# Engineering a nanobody against a Pandoraea DUF1508 protein

Target, a DUF1508 domain-containing protein from Pandoraea (possibly one domain of it): MSGTFELRRAANGDFTFRLVSSQGQIIVSSANYKARASARNGIASVRKNALESGRYERRISTAGRHYFILKARNGEPIAQSPMLASDQDVQAAIDLLKQTVTEADVADVSL

Starting nanobody: EVQLVESGGGLVRAGGSLRLSCAASLRTSGIFINTMGWFRQDPGKEREFVAAIEWIDGSTSYPDSVKGRFTISKDNARNAVYLQMNNLKPEDTAVYYCAVTAVTARTLPETYYWGQGTQVTVSS

In the starting complex, the nanobody's CDR1 loop ran along target residues 30–34 and 77–80. CDR2 lay near target Pro82 and Met83, and CDR3 reached target Ser61 and Thr62. Numbering is sequential along each chain rather than by an antibody scheme, and residues belong to the nanobody unless assigned to the target.

All structures and binding changes here were computed by a model, not measured. Each candidate was built on and compared with the baseline, the best design up to that point.

## 1. G30A

Gly30 in CDR1 hydrogen-bonded through its backbone to target Asn32. With alanine, the nanobody was predicted to bind much more weakly, and no reliable pose emerged. The loop may need glycine's unusual backbone angles, or lack room for even a methyl group.

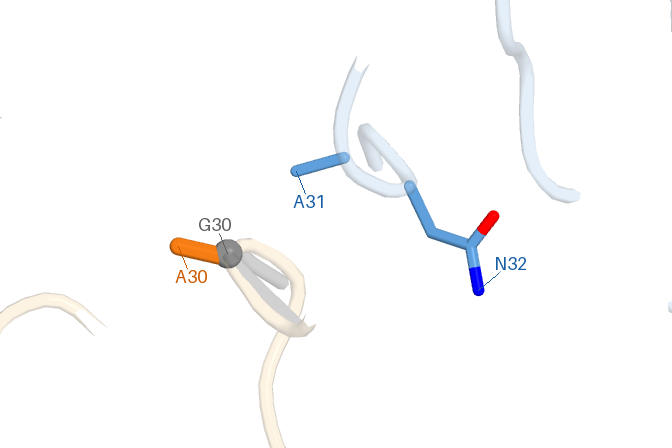
G30A beside target Ala31 and Asn32, with the old side chain gray, the new one orange and target residues blue. In every panel, a dashed line is a polar contact in that particular model; the description keeps to bonds found in a majority of the models.

## 2. T101F + P109K

In CDR3, Thr101 grazed target Thr62, and Pro109 grazed target Arg59. The pair was predicted to weaken binding. Neither new side chain made substantial contact. Leu108 gained packing on target Ile69, while Glu110 traded packing on target Thr62 for a hydrogen bond to target Tyr67, suggesting an unhelpful loop shift.

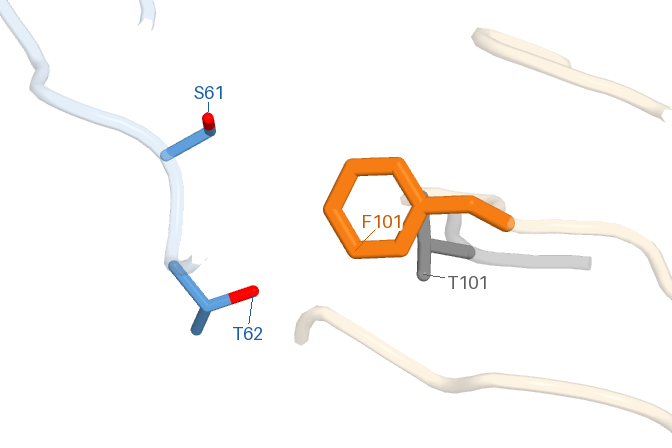
T101F near target Ser61 and Thr62.

## 3. I31W + E110L

The backbone of Ile31 hydrogen-bonded to target Asn32, while Glu110 packed on target Ser61 and Thr62 and bonded to the latter's backbone. This candidate was predicted to bind far more weakly and could not be placed confidently. Tryptophan might distort CDR1, and leucine's side chain cannot hydrogen-bond; either could be responsible.

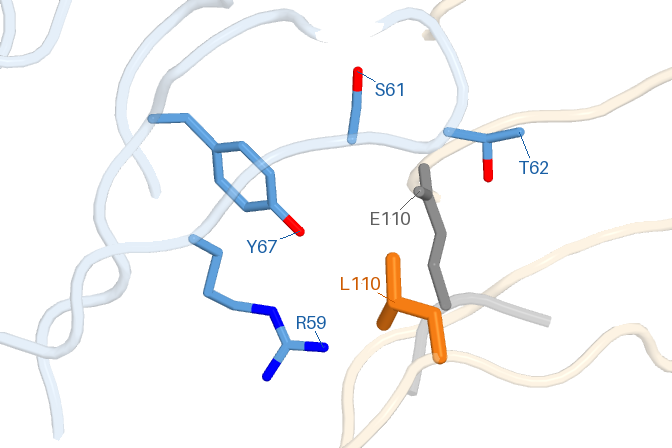
E110L with target Arg59, Ser61, Thr62 and Tyr67.

## 4. S29F + A105P + T107P

Ser29 brushed target residues 32–34, Ala105 brushed target Pro77, and Thr107 had no steady contact. The mutations were predicted to weaken binding greatly, leaving the pose uncertain. Such slight contacts do not explain this, although added bulk or rigid prolines could have reshaped the loops.

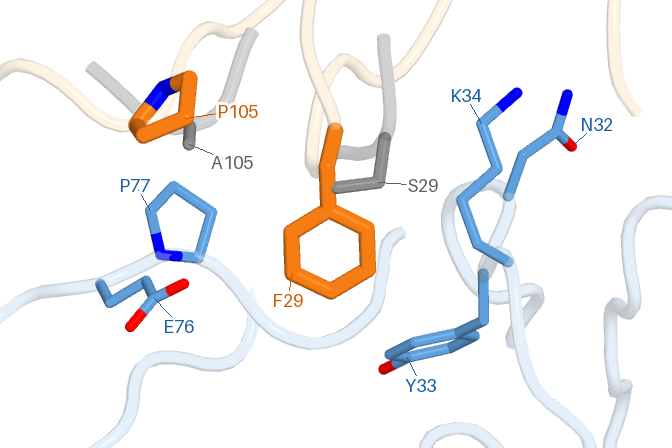
S29F and A105P with target Asn32, Tyr33, Lys34, Glu76 and Pro77.

## 5. F32V

Phe32 in CDR1 packed against target Ser30, Ala31 and the stretch from Pro77 to Gln80. Valine was predicted to weaken binding sharply and gave no dependable pose. Its short, branched side chain probably could not span the surface the ring had covered.

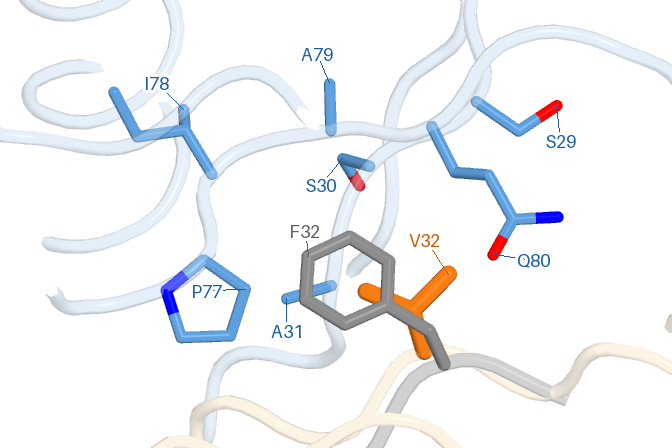
F32V among target residues 29–31 and 77–80.

## 6. L26G + T28S + N34R

Leu26 packed on target Asn32, and its backbone bonded to target Lys34. Thr28 made a backbone hydrogen bond to target Asn32, while Asn34 bonded to target Gln80 and packed on target Met83. The candidate was predicted to bind much more weakly, with no settled pose. Lost packing, a looser CDR1 or an oversized arginine could each have contributed.

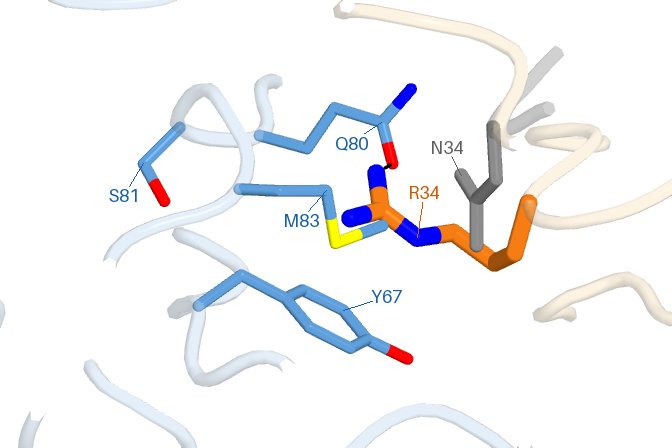
N34R with target Tyr67, Gln80, Ser81 and Met83.

## 7. T104I

Thr104 in CDR3 only skimmed target Pro77. Predicted binding was essentially unchanged, and the mutation was not kept. Isoleucine found no steady partner, so its extra hydrophobic surface apparently went unused.

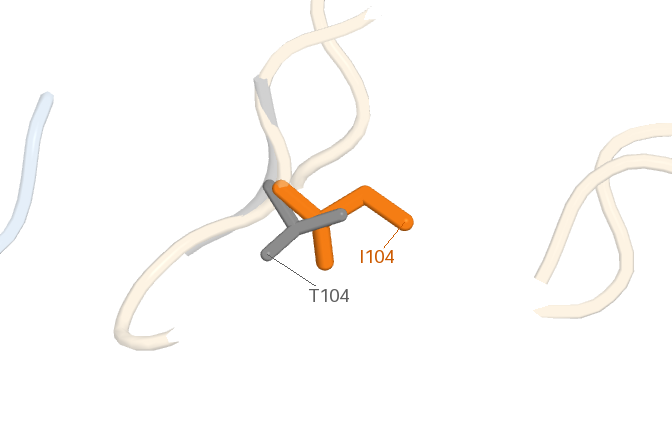
T104I, with no target residue close enough to be drawn.

## 8. A105L + P109K

Ala105 lightly touched target Pro77, as Pro109 did target Arg59. This candidate was predicted to bind more tightly and became the baseline. Leu105 packed on target Glu76 and Pro77, whereas Lys109 remained peripheral. Leucine's longer nonpolar reach is the likelier explanation, though neither mutation was tested alone.

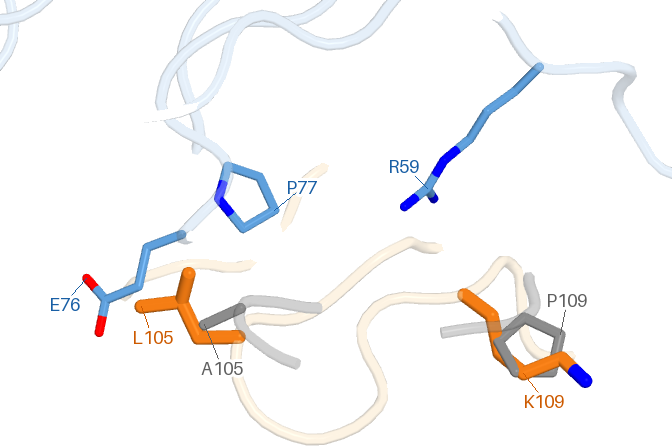
A105L and P109K with target Arg59, Glu76 and Pro77.

## 9. L26D + G30L + L105Y

Leu26 and Gly30 held CDR1 against target Asn32, and Leu105 rested on target Glu76 and Pro77. Together, the mutations were predicted to weaken binding greatly. Tyr105 hydrogen-bonded to target Glu76, and Ile31 and Phe32 gained some packing. However, Asp26 lost steady contact, and the backbone bonds from positions 28, 30 and 31 to target Asn32 disappeared. Losing that network probably outweighed the gains.

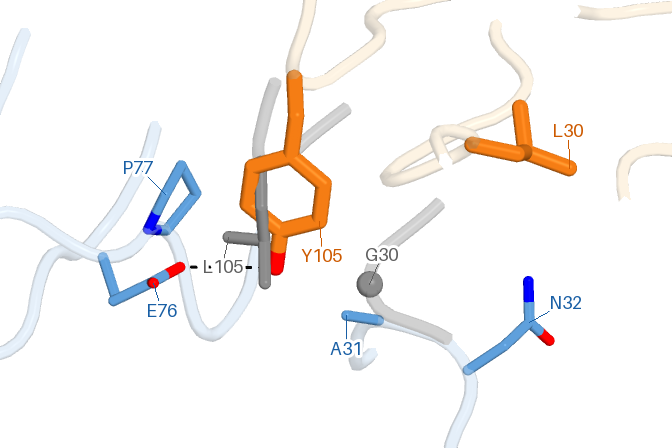
L105Y and G30L with target Ala31, Asn32, Glu76 and Pro77.

## 10. E54K

Glu54 in CDR2 packed on target Met83 and, in this baseline, formed a salt bridge with target Arg65. The charge reversal was predicted to weaken binding severely, and no trustworthy pose was found. Lysine would plausibly be repelled by the arginine.

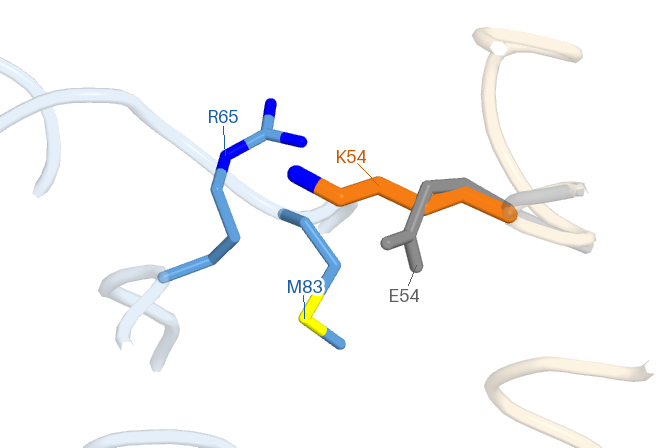
E54K laid onto the earlier design's pose, beside target Arg65 and Met83.

## 11. S29G + I33T + E110G

Ser29 skirted target residues 32–34, Ile33 grazed target Gln80, and Glu110 engaged target Ser61 and Thr62. The candidate was predicted to bind far more weakly and had no clear pose. Removing the glutamate side chain may have mattered, as may loosening CDR1.

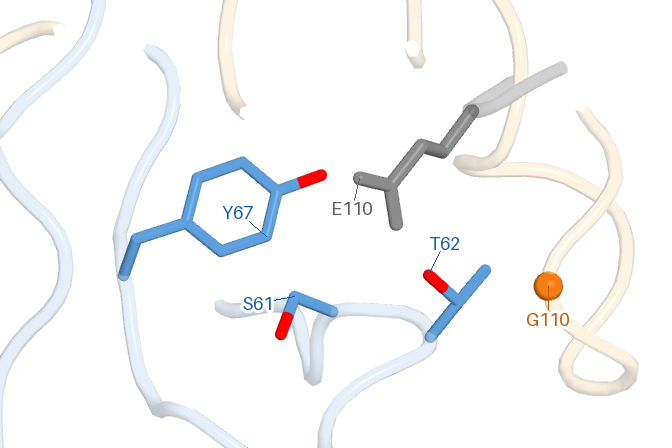
E110G laid onto the earlier design's pose, near target Ser61, Thr62 and Tyr67.

## 12. T28L + I31L + L108I

Thr28 and Ile31 made backbone bonds to target Asn32. Leu108 made one to target Arg59 and packed on target Pro77. These mutations were predicted to weaken binding markedly, leaving the complex poorly defined. Each changed side-chain branching next to the backbone, which may have disturbed the geometry those bonds required.

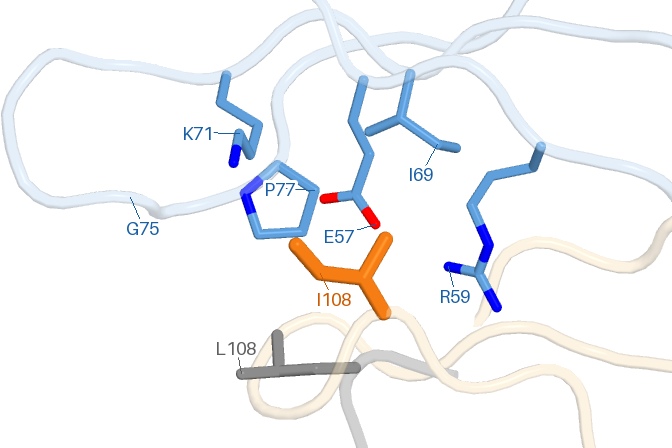
L108I with target Glu57, Arg59, Ile69, Lys71, Gly75 and Pro77.

## 13. T35F + T101L + V103W

Thr35 in CDR1 had no steady partner, Thr101 grazed target Thr62, and Val103 barely reached target Arg59, Tyr67 and Gln80. The combination was predicted to strengthen binding and became the baseline.

Trp103 packed on target Arg59, Ile69, Pro77 and Gln80 and hydrogen-bonded to the glutamine. Phe35 packed on target Ala63, while Leu101 stayed marginal. Ile33 and Ile56 also gained contact with target Gln80, and Glu110 with target Tyr67, although Tyr112 left target Thr62. The aromatic rings probably filled underused space.

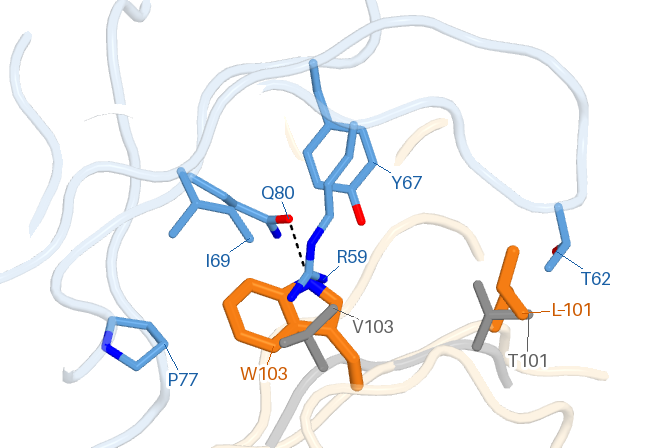
V103W and T101L with target Arg59, Thr62, Tyr67, Ile69, Pro77 and Gln80.

## 14. D57S

Asp57 in CDR2 packed on target Pro82. With serine, the nanobody was predicted to bind more tightly, and this became the baseline. Ser57 made no steady contact, and Phe35 gained packing on target Met83. The Glu54 salt bridge disappeared, as did hydrogen bonds from Ile33 and Glu110 to target Gln80 and Tyr67, respectively. The contacts do not readily explain the gain; perhaps partly burying a charge against proline had been costly.

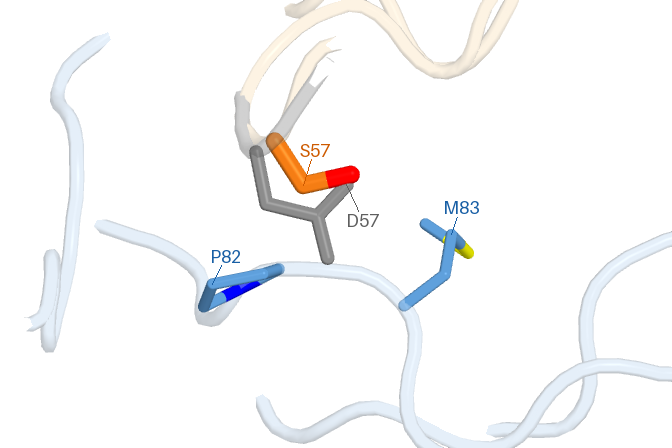
D57S near target Pro82 and Met83.

## 15. L26H + T28Q + F32N

Leu26 and Thr28 contacted target Asn32, while Phe32 covered target Ser30, Ala31 and residues 78–80. This candidate was predicted to bind much more weakly, and its placement was unreliable. Losing the aromatic ring was a plausible cause, as with F32V, but the other mutations could share responsibility.

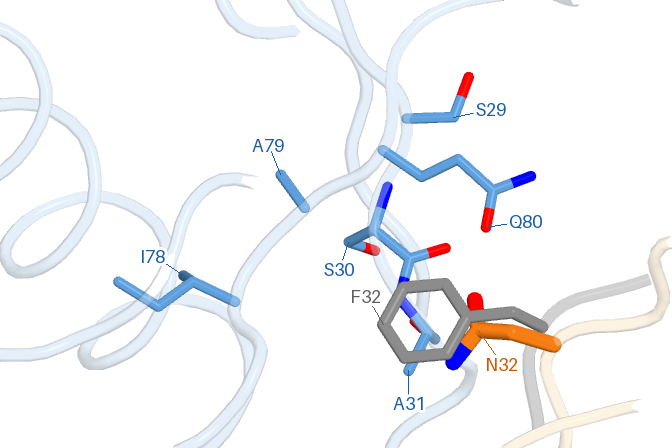
F32N among target residues 29–31 and 78–80.

## 16. W103T

Trp103 packed on target Arg59, Ile69 and Pro77, and both packed on and bonded to target Gln80. Threonine was predicted to weaken binding greatly. It merely brushed target Arg59 and Tyr67, and Ile56 lost its packing on target Gln80. This single mutation supported a major role for tryptophan, whose broad ring also donates a hydrogen bond.

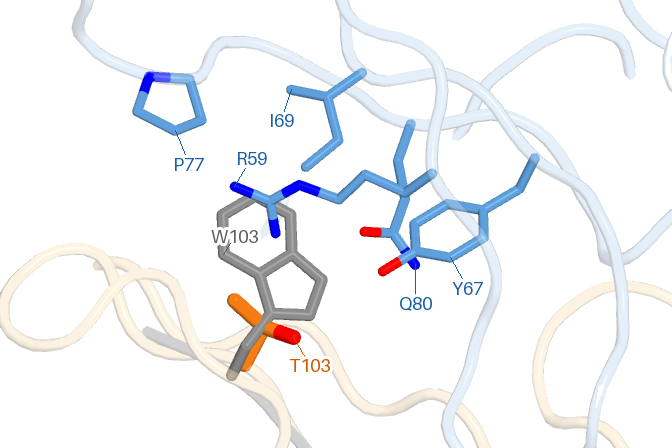
W103T with target Arg59, Tyr67, Ile69, Pro77 and Gln80.

## 17. L26F + G30K + E110V

Leu26 and Gly30 contacted target Asn32, and Glu110 hydrogen-bonded to target Thr62. The candidate was predicted to bind far more weakly, without a convincing pose. Replacing Gly30 may have sufficed, given G30A, although valine also removed the polar side chain at 110.

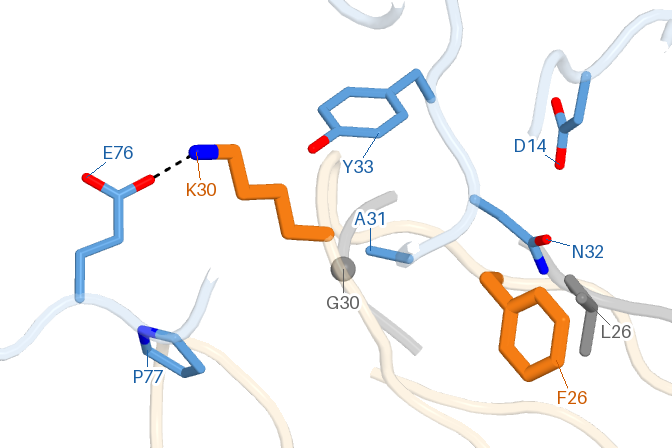
G30K and L26F with target Asp14, Ala31, Asn32, Tyr33, Glu76 and Pro77.

## 18. F32W + L101R

Phe32 lay across target Ser30, Ala31 and residues 78–80, while Leu101 grazed target Thr62. The pair was predicted to weaken binding. Yet Trp32 kept that packing, reached target Pro77 and bonded to the backbone of target Ser29, and Arg101 packed on and bonded to target Thr62. These contacts do not explain the loss, which might reflect crowding or the cost of stripping water from arginine.

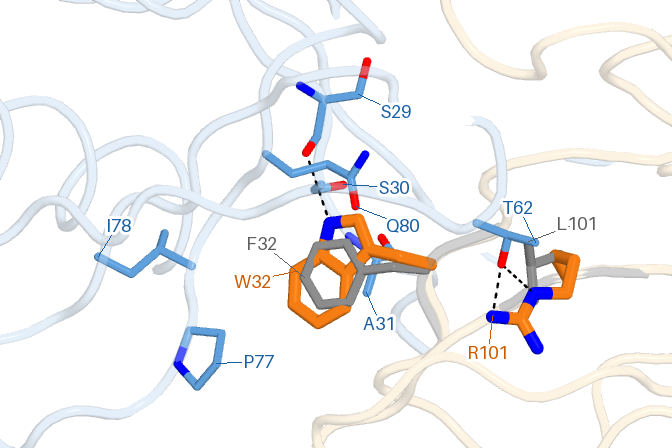
F32W and L101R with target Ser29, Ser30, Ala31, Thr62, Pro77, Ile78 and Gln80.

## The resulting design

Candidate 14 was the best overall, carrying T35F + D57S + T101L + V103W + A105L + P109K. It was predicted to bind much more tightly than the starting nanobody, with a confidently modelled interface.

Final sequence: EVQLVESGGGLVRAGGSLRLSCAASLRTSGIFINFMGWFRQDPGKEREFVAAIEWISGSTSYPDSVKGRFTISKDNARNAVYLQMNNLKPEDTAVYYCAVLAWTLRTLKETYYWGQGTQVTVSS

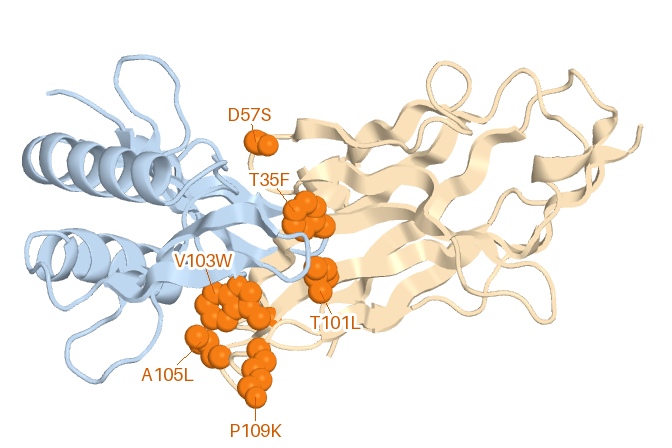
The final complex, with the target pale blue, the nanobody pale orange and side chains that differ from the start as orange spheres.

## What the target wants

The predictions favored a CDR1 shaped for backbone hydrogen bonding to target Asn32, with glycine at 30 and Leu26, Thr28 and Ile31 retained. They also favored large aromatics on either side of target Gln80: phenylalanine at 32 and tryptophan at 103.

The preferred design supported these with nonpolar packing from Leu105 and Leu108 on target Pro77, Phe35 on target Ala63 and Met83, and Ile56 on target Ile26 and Pro82. Polar Asn34 and Glu110 bonded to target Gln80 and Thr62, respectively. Evidence for these supporting positions came only from combined mutations or modelled contacts. At 57, neutral serine was favored over aspartate.

The predictions argued against adding a side chain at 30, shrinking 32 or 103, and placing lysine at 54 near target Arg65. Extra contacts were not enough by themselves: the favored designs filled open space while preserving CDR1's backbone bonds to target Asn32.